Substitutions in a nanobody modelled against the regulator SinR

The target was the HTH-type transcriptional regulator SinR from Clostridia.

Target sequence: MMNIGNVIKKYRKELGYTQEEMANRLGVTTPAVNKWENGNSNPDIELLAPIARLLHISLDTLLSFRENLTDLEIEEMIHKMDKMFSEEGFEKTYQWAVNTIKEYSNCNLLIWQIAVMLDSRRIIGMCENPDRYDEQINSWYEMALSDKDEKIQHYAADSLFGFYLRKKNYEMAEKYLNYFSDYDPMKKVKQGQLYMKQGKKRRGI

Starting nanobody, numbered sequentially rather than by an antibody scheme: QLQLVESGGGLVQAGGSMRLSCAASRNIRFMEMGWHRQAPGKQRELVAKIIYGRPLYADSVKGRFTISRDNTKNTVYLQMNSLKVEDTAVYYCAATALPSLYTYWGQGTQVTVSS

This is the structural model for those sequences.
């Protein structure tokens, strides 16, 4: 992601403005523009729209904002996350996940995949207290479940079914089976899994 | 249930090339996919895996083998170049479901590299 100073510099140069000319048009000092471009300060929030207009770009371009992540961008973020588990450890990766979801809070596919990665890695023992993360992982699955896209709803429902099955909360696990069509052969497989677990409870297994 | 079917194995001369395919019976987009091999009298070892589009290779095959996936065809490939006699093994396709980490295995395909 390009920072705002680099974007300003790029588009100022494309238009042929000097830093002085840009400063004069914006009513700021030339040193202020130079500090923005070198990353030593950010423009005041009141200047963002004037800067975007002057440079003939959108606010989205100025801020390097993209409303929706591409599948490739999501894959790259999950690759980074996967490396972080081994290089930085589980807790630092978890904090990165929290911050990343704050930035991309409307991207339920990313939220779901981040939750799945943390869930899988805590299951294999990469953290000392795996239950500590139950509430956050559950919340992220529920956020993904609220998406309009039925495919994402199904991914989240499957994860929530497994979540509650592992917690032996069979009543809640059964609730999430209702997201699957009776014509989906995997619904019957999940129902069988649930019935087996309920049978083991009766036998003390 | 996920079924994996390998194809493309057989006999090949050393220095030759071969491409293995693994067709999955269901969507594999969000699964960790991989290839393992087992030579006679040896333990099964990882050859390559692909994690969200990022390949990872065993040192013994790096630079010679390429793993790829086509999610629209639910298929994973292993392109094997510059084959050595040491590459002779049964090659298995693997798919790992997340977050449970349950792994599905294919039946394997024989690759034999003759000198």
């Amino acid at each position: 992601m390009m920072n705002i100073g680099n974007v300003i510099k790029k588009y100022r140069k494309e238009l042929g403005y000097t830093q002085e000319e840009m400063a004069n048009r914006l009513g700021v000092t030339t040193p202020a523009v130079n500090k923005w471009e070198n990353g030593n300060s950010n423009p005041d929030i009141e200047l963002l729209a004037p800067i975007a207009r002057l440079l003939h770009i959108s606010l989205d371009t100025l801020l390097s904002f993209r409303e929706n992540l591409t599948d490739l961008e999501i894959e790259e973020m999950i690759h980074k996350m996967d490396k972080m588990f081994s290089e930085e450890g589980f807790e630092k990766t978890y904090q990165w996940a929290v911050n990343t979801i704050k930035e991309y809070s409307n991207c339920n596919l990313l939220i779901w995949q981040i939750a799945v990665m943390l869930d899988s890695r805590r299951i294999i023992g990469m953290c000392e207290n795996p239950d500590r993360y139950d509430e956050q992982i559950n919340s992220w699955y529920e956020m993904a479940l609220s998406d309009k896209d039925e495919k994402i709803q199904h991914y989240a429902a499957d994860s929530l079914f497994g979540f509650y099955l592992r917690k032996k909360n069979y009543e809640m696990a059964e609730k999430y089976l209702n997201y699957f069509s009776d014509y989906d052969p995997m619904k019957k497989v999940k129902q069988g899994q649930l019935y087996m677990k309920q049978g083991k409870k009766r036998r003390g297994i | 249930q996920l079924q994996l079917v390998e194809s493309g194995g057989g006999l090949v001369q050393a220095g030759g090339s071969m491409r293995l395919s693994c067709a999955a019976s269901r969507n594999i987009r969000f699964m960790e996919m991989g290839w393992h091999r087992q030579a006679p009298g040896k333990q099964r070892e990882l050859v390559a895996k692909i994690i969200y589009g990022r390949p990872l290779y065993a040192d013994s095959v790096k630079g010679r083998f390429t793993i790829s996936r086509d999610n629209t065809k639910n298929t994973v490939y292993l392109q094997m170049n510059s084959l050595k006699v040491e590459d002779t093994a049964v090659y298995y396709c693997a798919a790992t479901a997340l977050p449970s980490l349950y792994t599905y295995w294919g039946q394997g395909t024989q690759v034999t590299v003759s000198s």

All structures and effects on binding described here were computed, and none was tested by experiment.

Introduced into the nanobody's CDR2 loop, isoleucine 51 to leucine was a large improvement for predicted binding. Ile51 had only grazed the target's Asp82, whereas Leu51 rested against its Met117. The two side chains are equal in size, but leucine branches farther from the backbone, which probably let it fit against the nonpolar methionine. This mutant became the template, the best design so far and the base for further substitutions.

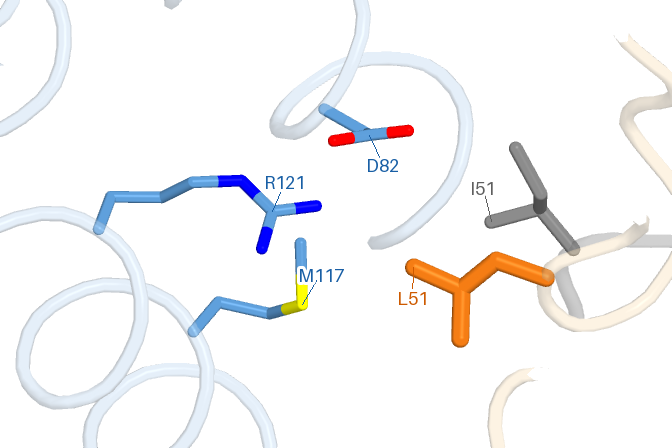
Isoleucine 51 to leucine, with the old side chain in gray, the new one in orange and target residues Asp82, Met117 and Arg121 in blue. These views use one predicted model apiece and draw its polar contacts as dashes; some don't hold up in repeat predictions, and the text doesn't count them.

Judged against the template, the mutant with arginine 54 to glutamine, in CDR2, had a far looser predicted hold. Arg54 had lain against the target's His79 and Lys83 and formed a salt bridge with Asp82. The mutant could not be placed reliably on the target. Glutamine is shorter and uncharged, so it may have given up the salt bridge without offering enough contact in return.

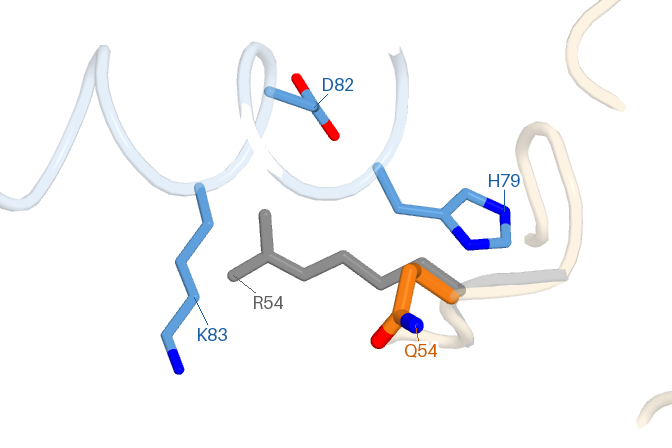
Arginine 54 to glutamine, overlaid on the template's pose, with target His79, Asp82 and Lys83.

The mutant with tyrosine 52 to phenylalanine, also in CDR2, behaved in the model as a severely compromised binder. Tyr52 had touched the target's Glu75, Ile78 and Gln113, making a hydrogen bond to the last. Phenylalanine keeps the ring and lacks only the hydroxyl, yet no convincing complex emerged, which suggested that the hydrogen bond mattered.

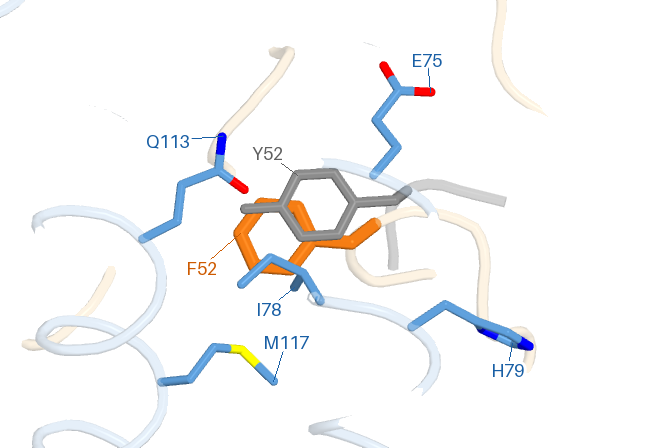
Tyrosine 52 to phenylalanine, with target Glu75, Ile78, His79, Gln113 and Met117.

In CDR3, proline 99 to leucine was a large setback for predicted binding. Pro99 had sat against Val116, Asp119 and Ser120 on a target helix, and the mutant's position was uncertain. Proline is compact and restricts the backbone, so leucine may have both crowded the site and loosened the loop.

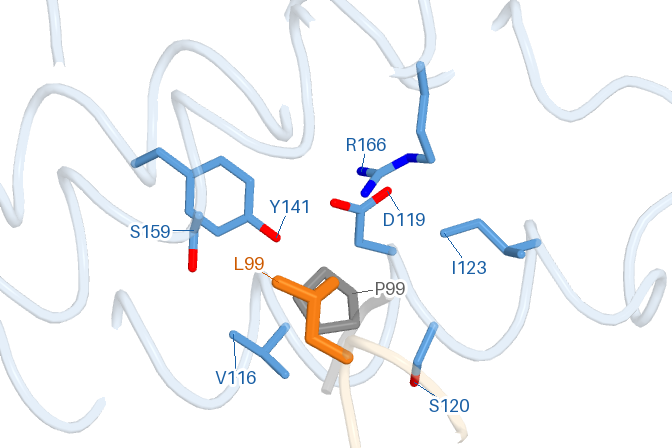
Proline 99 to leucine, with target residues including Val116, Asp119 and Ser120.

Compared with the template, the modelled grip was far weaker after changing arginine 29 to tyrosine in CDR1. Arg29 had formed a salt bridge with the target's Asp71, and the mutant found no dependable binding position. A neutral ring cannot supply the positive charge that complements aspartate, which was the likely cause.

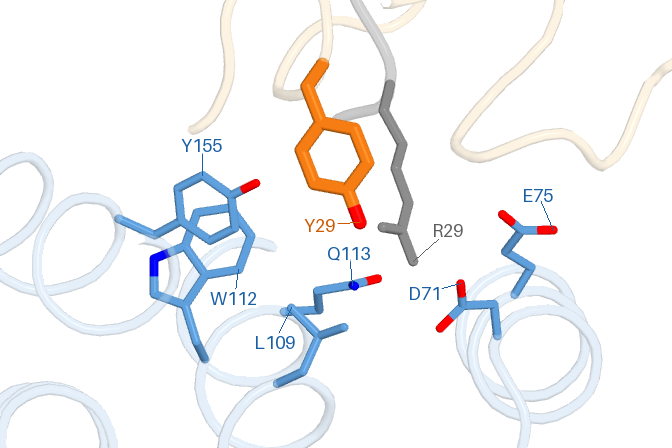
Arginine 29 to tyrosine, with target residues including Asp71, Glu75 and Leu109.

A mutant combining arginine 29 to tyrosine with glycine 53 to asparagine was predicted to be a much poorer binder than the template. Gly53, in CDR2, had only brushed the target's His79. The charge facing target Asp71 was again missing and the complex again unresolved. Asparagine therefore provided no rescue, though its own effect remained unknown.

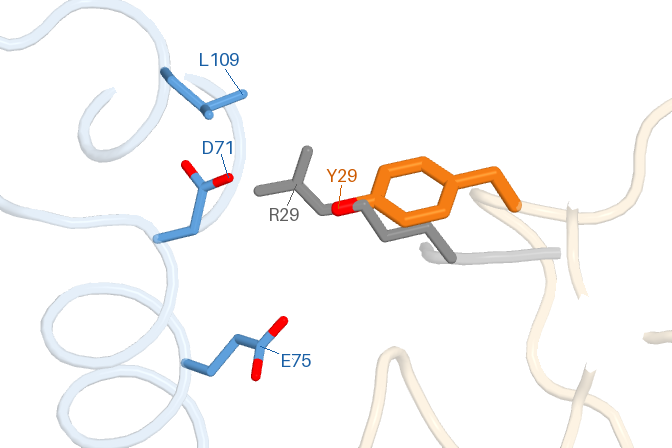
Arginine 29 to tyrosine in the double mutant, with target Asp71, Glu75 and Leu109.

Introduced together, arginine 29 to isoleucine and proline 99 to alanine were a major setback for computed binding. The nanobody sat differently on the target. Ile29 had no consistent partner in place of target Asp71, and Ala99 lay against target Ile74 and Glu75 instead of the patch around Val116. New contacts in a shifted pose need not mean a better fit, and neither substitution could be blamed separately.

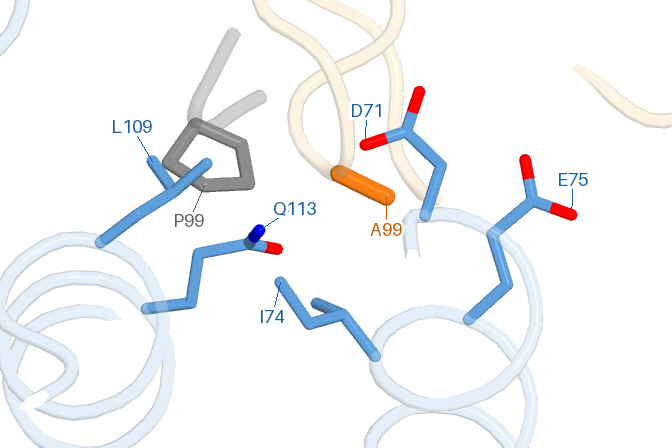
Proline 99 to alanine, with the template overlaid on the new pose and target residues including Ile74 and Glu75.

Judged against the template, the arginine 54 to isoleucine mutant had a looser predicted hold. Ile54 kept the contact with target His79 but lost both Lys83 and the salt bridge to Asp82. The decline was milder than with glutamine, perhaps because a nonpolar side chain still offered the histidine ring a useful surface.

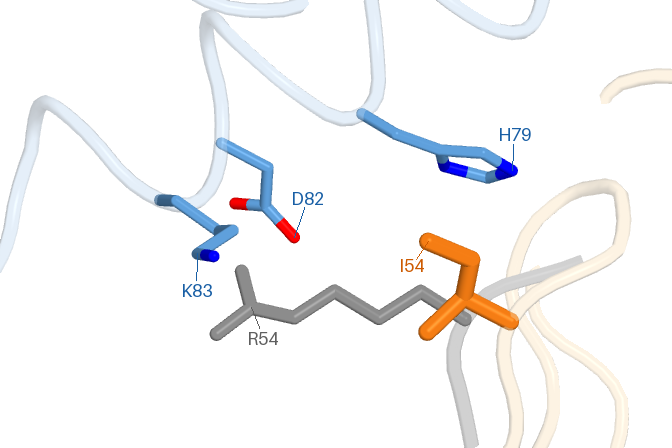
Arginine 54 to isoleucine, with target His79, Asp82 and Lys83.

The CDR1 mutant with arginine 29 to glycine and glutamate 32 to leucine behaved as a badly compromised binder in the prediction, with no trustworthy placement. Glycine removed the side chain that had paired with target Asp71, while Glu32 had made only glancing contact with target Arg121 in the template. The lost salt bridge was a plausible cause, but a cost from Leu32 could not be excluded.

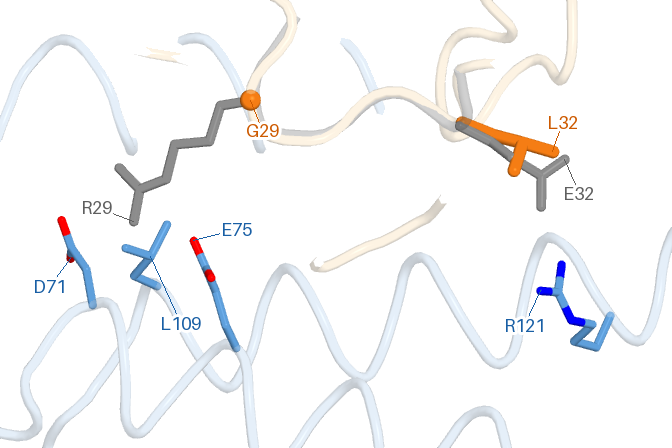
Arginine 29 to glycine and glutamate 32 to leucine, overlaid on the template's pose, with target Asp71, Glu75, Leu109 and Arg121.

Pairing tyrosine 52 to serine with leucine 101 to serine set predicted binding far back and left the complex poorly defined. Serine has a hydroxyl but was probably too short to reach target Gln113 or cover Ile78 as Tyr52 had. Leu101, in CDR3, had touched target Ile123 and Ile124. Since position 52 had already proved sensitive, this mutant said little about position 101.

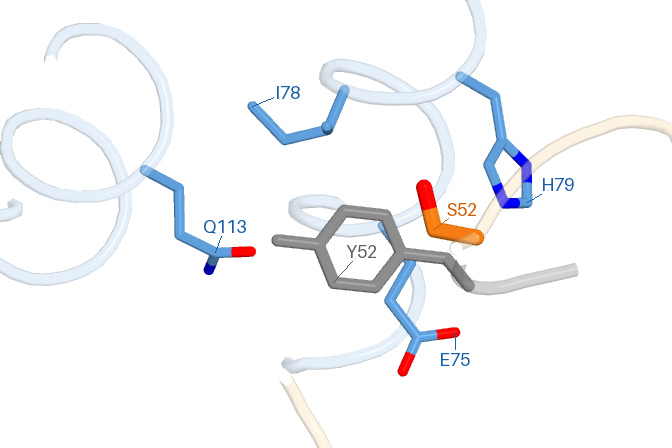
Tyrosine 52 to serine, overlaid on the template's pose, with target Glu75, Ile78, His79 and Gln113.

Relative to the template, leucine 51 to aspartate gave a far looser modelled hold. Leu51 had nestled against target Met117, and the mutant had no settled orientation. Burying a carboxylate beside methionine is costly, and the target's nearby Asp82 may have added repulsion.

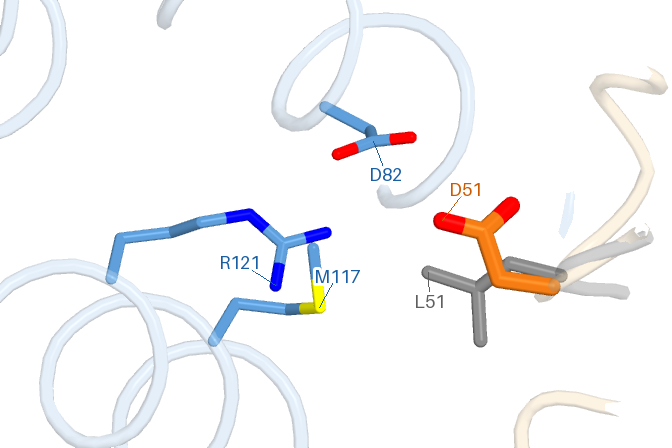
Leucine 51 to aspartate, overlaid on the template's pose, with target Asp82, Met117 and Arg121.

The CDR1 mutant with phenylalanine 30 to isoleucine was computed to be a far weaker binder. Phe30 had fitted among the target's Leu109, Trp112, Gln113 and Tyr155, but the mutant yielded no reliable complex. Isoleucine is also hydrophobic, so this partly aromatic site seemed to need the size and flat shape of a ring.

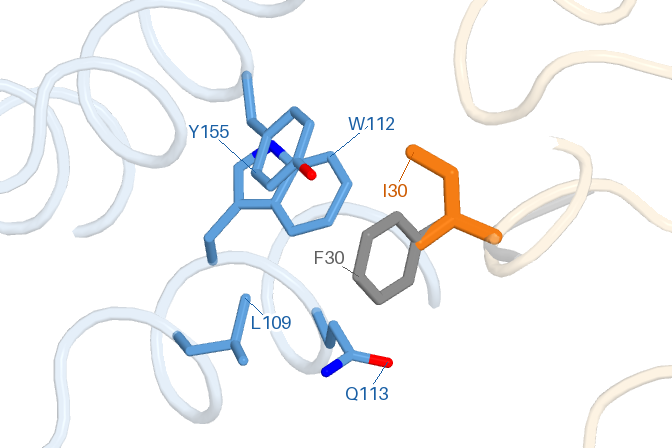
Phenylalanine 30 to isoleucine, overlaid on the template's pose, with target Leu109, Trp112, Gln113 and Tyr155.

Introduced into CDR3, leucine 98 to serine was a large setback for expected binding. Leu98 had leaned on target Val116, and where the mutant would sit was unclear. A small polar side chain presumably covered the valine poorly or gave the loop less support.

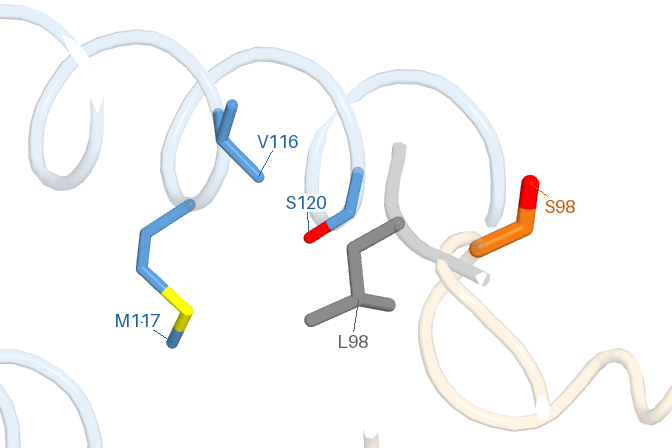
Leucine 98 to serine, overlaid on the template's pose, with target Val116, Met117 and Ser120.

Judged against the template, the leucine 51 to asparagine mutant had a much looser predicted hold. No credible arrangement replaced the one in which Leu51 met target Met117. Asparagine resembles aspartate without the charge, so the two results together pointed to polarity itself as the problem here.

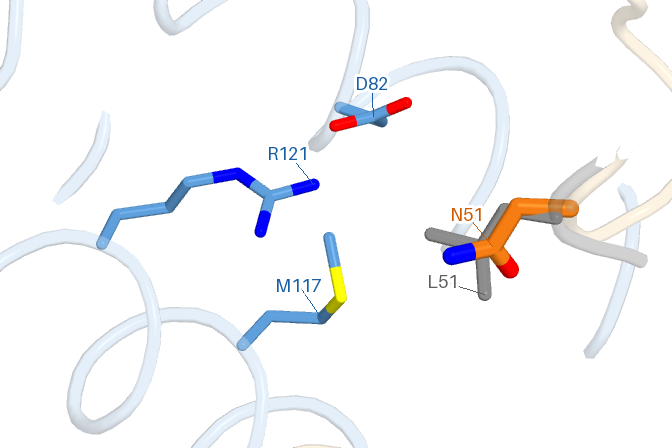
Leucine 51 to asparagine, overlaid on the template's pose, with target Asp82, Met117 and Arg121.

The proline 99 to glutamate mutant behaved in the model as a greatly impaired binder and could not be positioned with confidence. Glutamate would bring a negative charge to where Pro99 had touched target Asp119. Because neutral leucine had also fared badly, however, the loss of proline's shape and stiffness was the more general explanation.

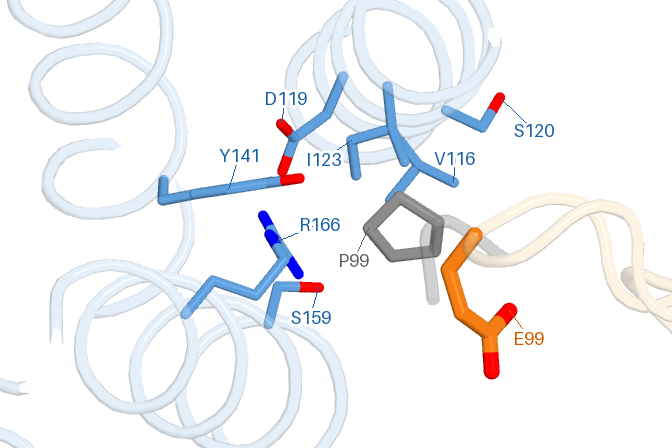
Proline 99 to glutamate, with target residues including Val116, Asp119 and Ser120.

Introduced into CDR3, leucine 101 to asparagine was an improvement for predicted binding. Leu101 had made nonpolar contact with target Ile123 and Ile124. Asn101 kept Ile124 and formed hydrogen bonds to both the backbone and the side chain of target Ser120. Elsewhere, the binder's Arg54 lost its salt bridge to target Asp82, and its Leu98 lost touch with target Val116. The new hydrogen bonds apparently outweighed those losses, and this mutant became the template.

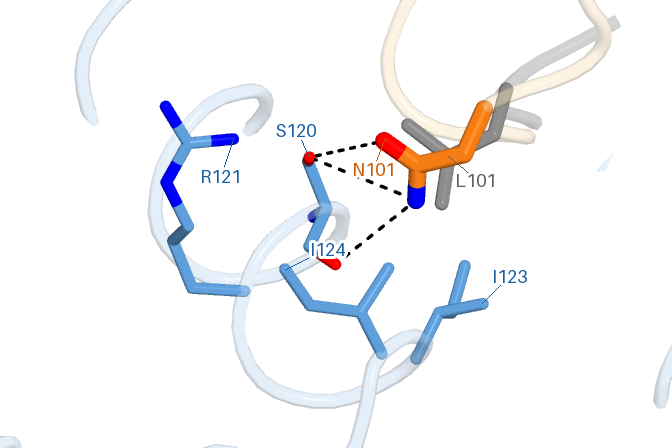
Leucine 101 to asparagine, with target Ser120, Arg121, Ile123 and Ile124.

Judged against this new template, the mutant with arginine 54 to tyrosine and threonine 96 to valine had a firmer predicted hold. Arg54 had by then been touching only target His79, whereas Tyr54 lay against both Glu76 and His79. With the salt bridge already gone, a broad ring may have suited that helix better. Position 96, in CDR3, had no persistent target contact before or after, but an indirect effect was possible, so neither substitution earned sole credit. The binder's Tyr52 lost its close packing with target Gln113 but kept the hydrogen bond. Both substitutions were retained.

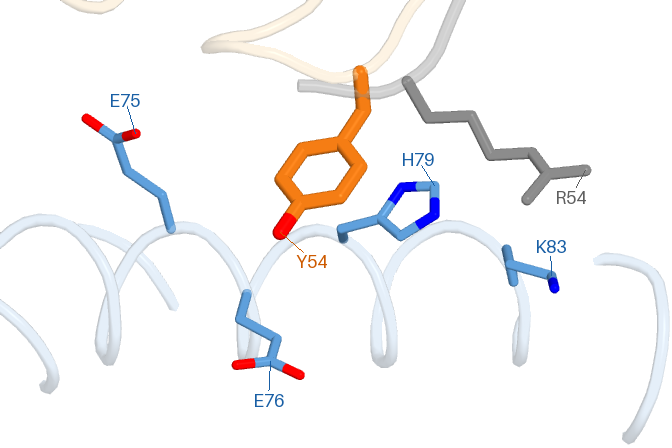
Arginine 54 to tyrosine, with target Glu75, Glu76, His79 and Lys83.

This last mutant, carrying Leu51, Tyr54, Val96 and Asn101, was the best overall. It had a confidently modelled interface and was predicted to bind far better than the starting nanobody.

Final sequence: QLQLVESGGGLVQAGGSMRLSCAASRNIRFMEMGWHRQAPGKQRELVAKILYGYPLYADSVKGRFTISRDNTKNTVYLQMNSLKVEDTAVYYCAAVALPSNYTYWGQGTQVTVSS

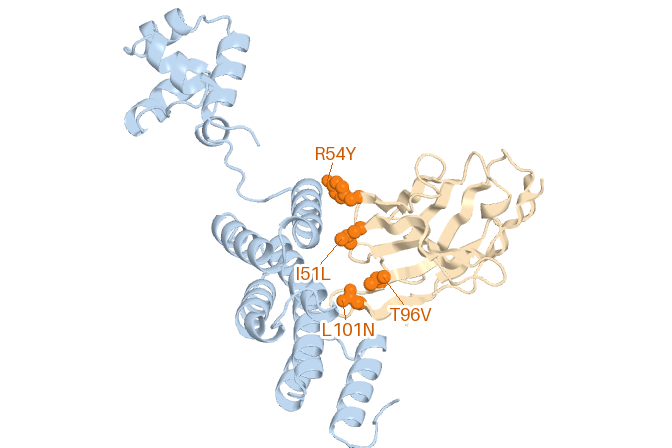
The final complex, with the target in pale blue, the binder in pale orange and the side chains that differ from the start as orange spheres.

For this target, the predictions favored a binder that engaged its helices with all three loops. In CDR1, they favored a positive Arg29 facing target Asp71 and an aromatic Phe30 against target Trp112, Gln113 and Tyr155. In CDR2, they favored a nonpolar Leu51 on target Met117 and Tyr52 with its hydroxyl available to target Gln113. Position 54 did well with a large side chain over target His79, either arginine paired with Asp82 or tyrosine, which was tested only alongside Val96. In CDR3, they favored a compact, rigid Pro99 against target Val116, Asp119 and Ser120, and an amide at position 101 to hydrogen-bond with that serine. The changes to avoid were removing the charge at 29, the ring at 30 or the hydroxyl at 52, placing polar residues at 51, glutamine or isoleucine at 54 or serine at 98, and replacing the proline at 99.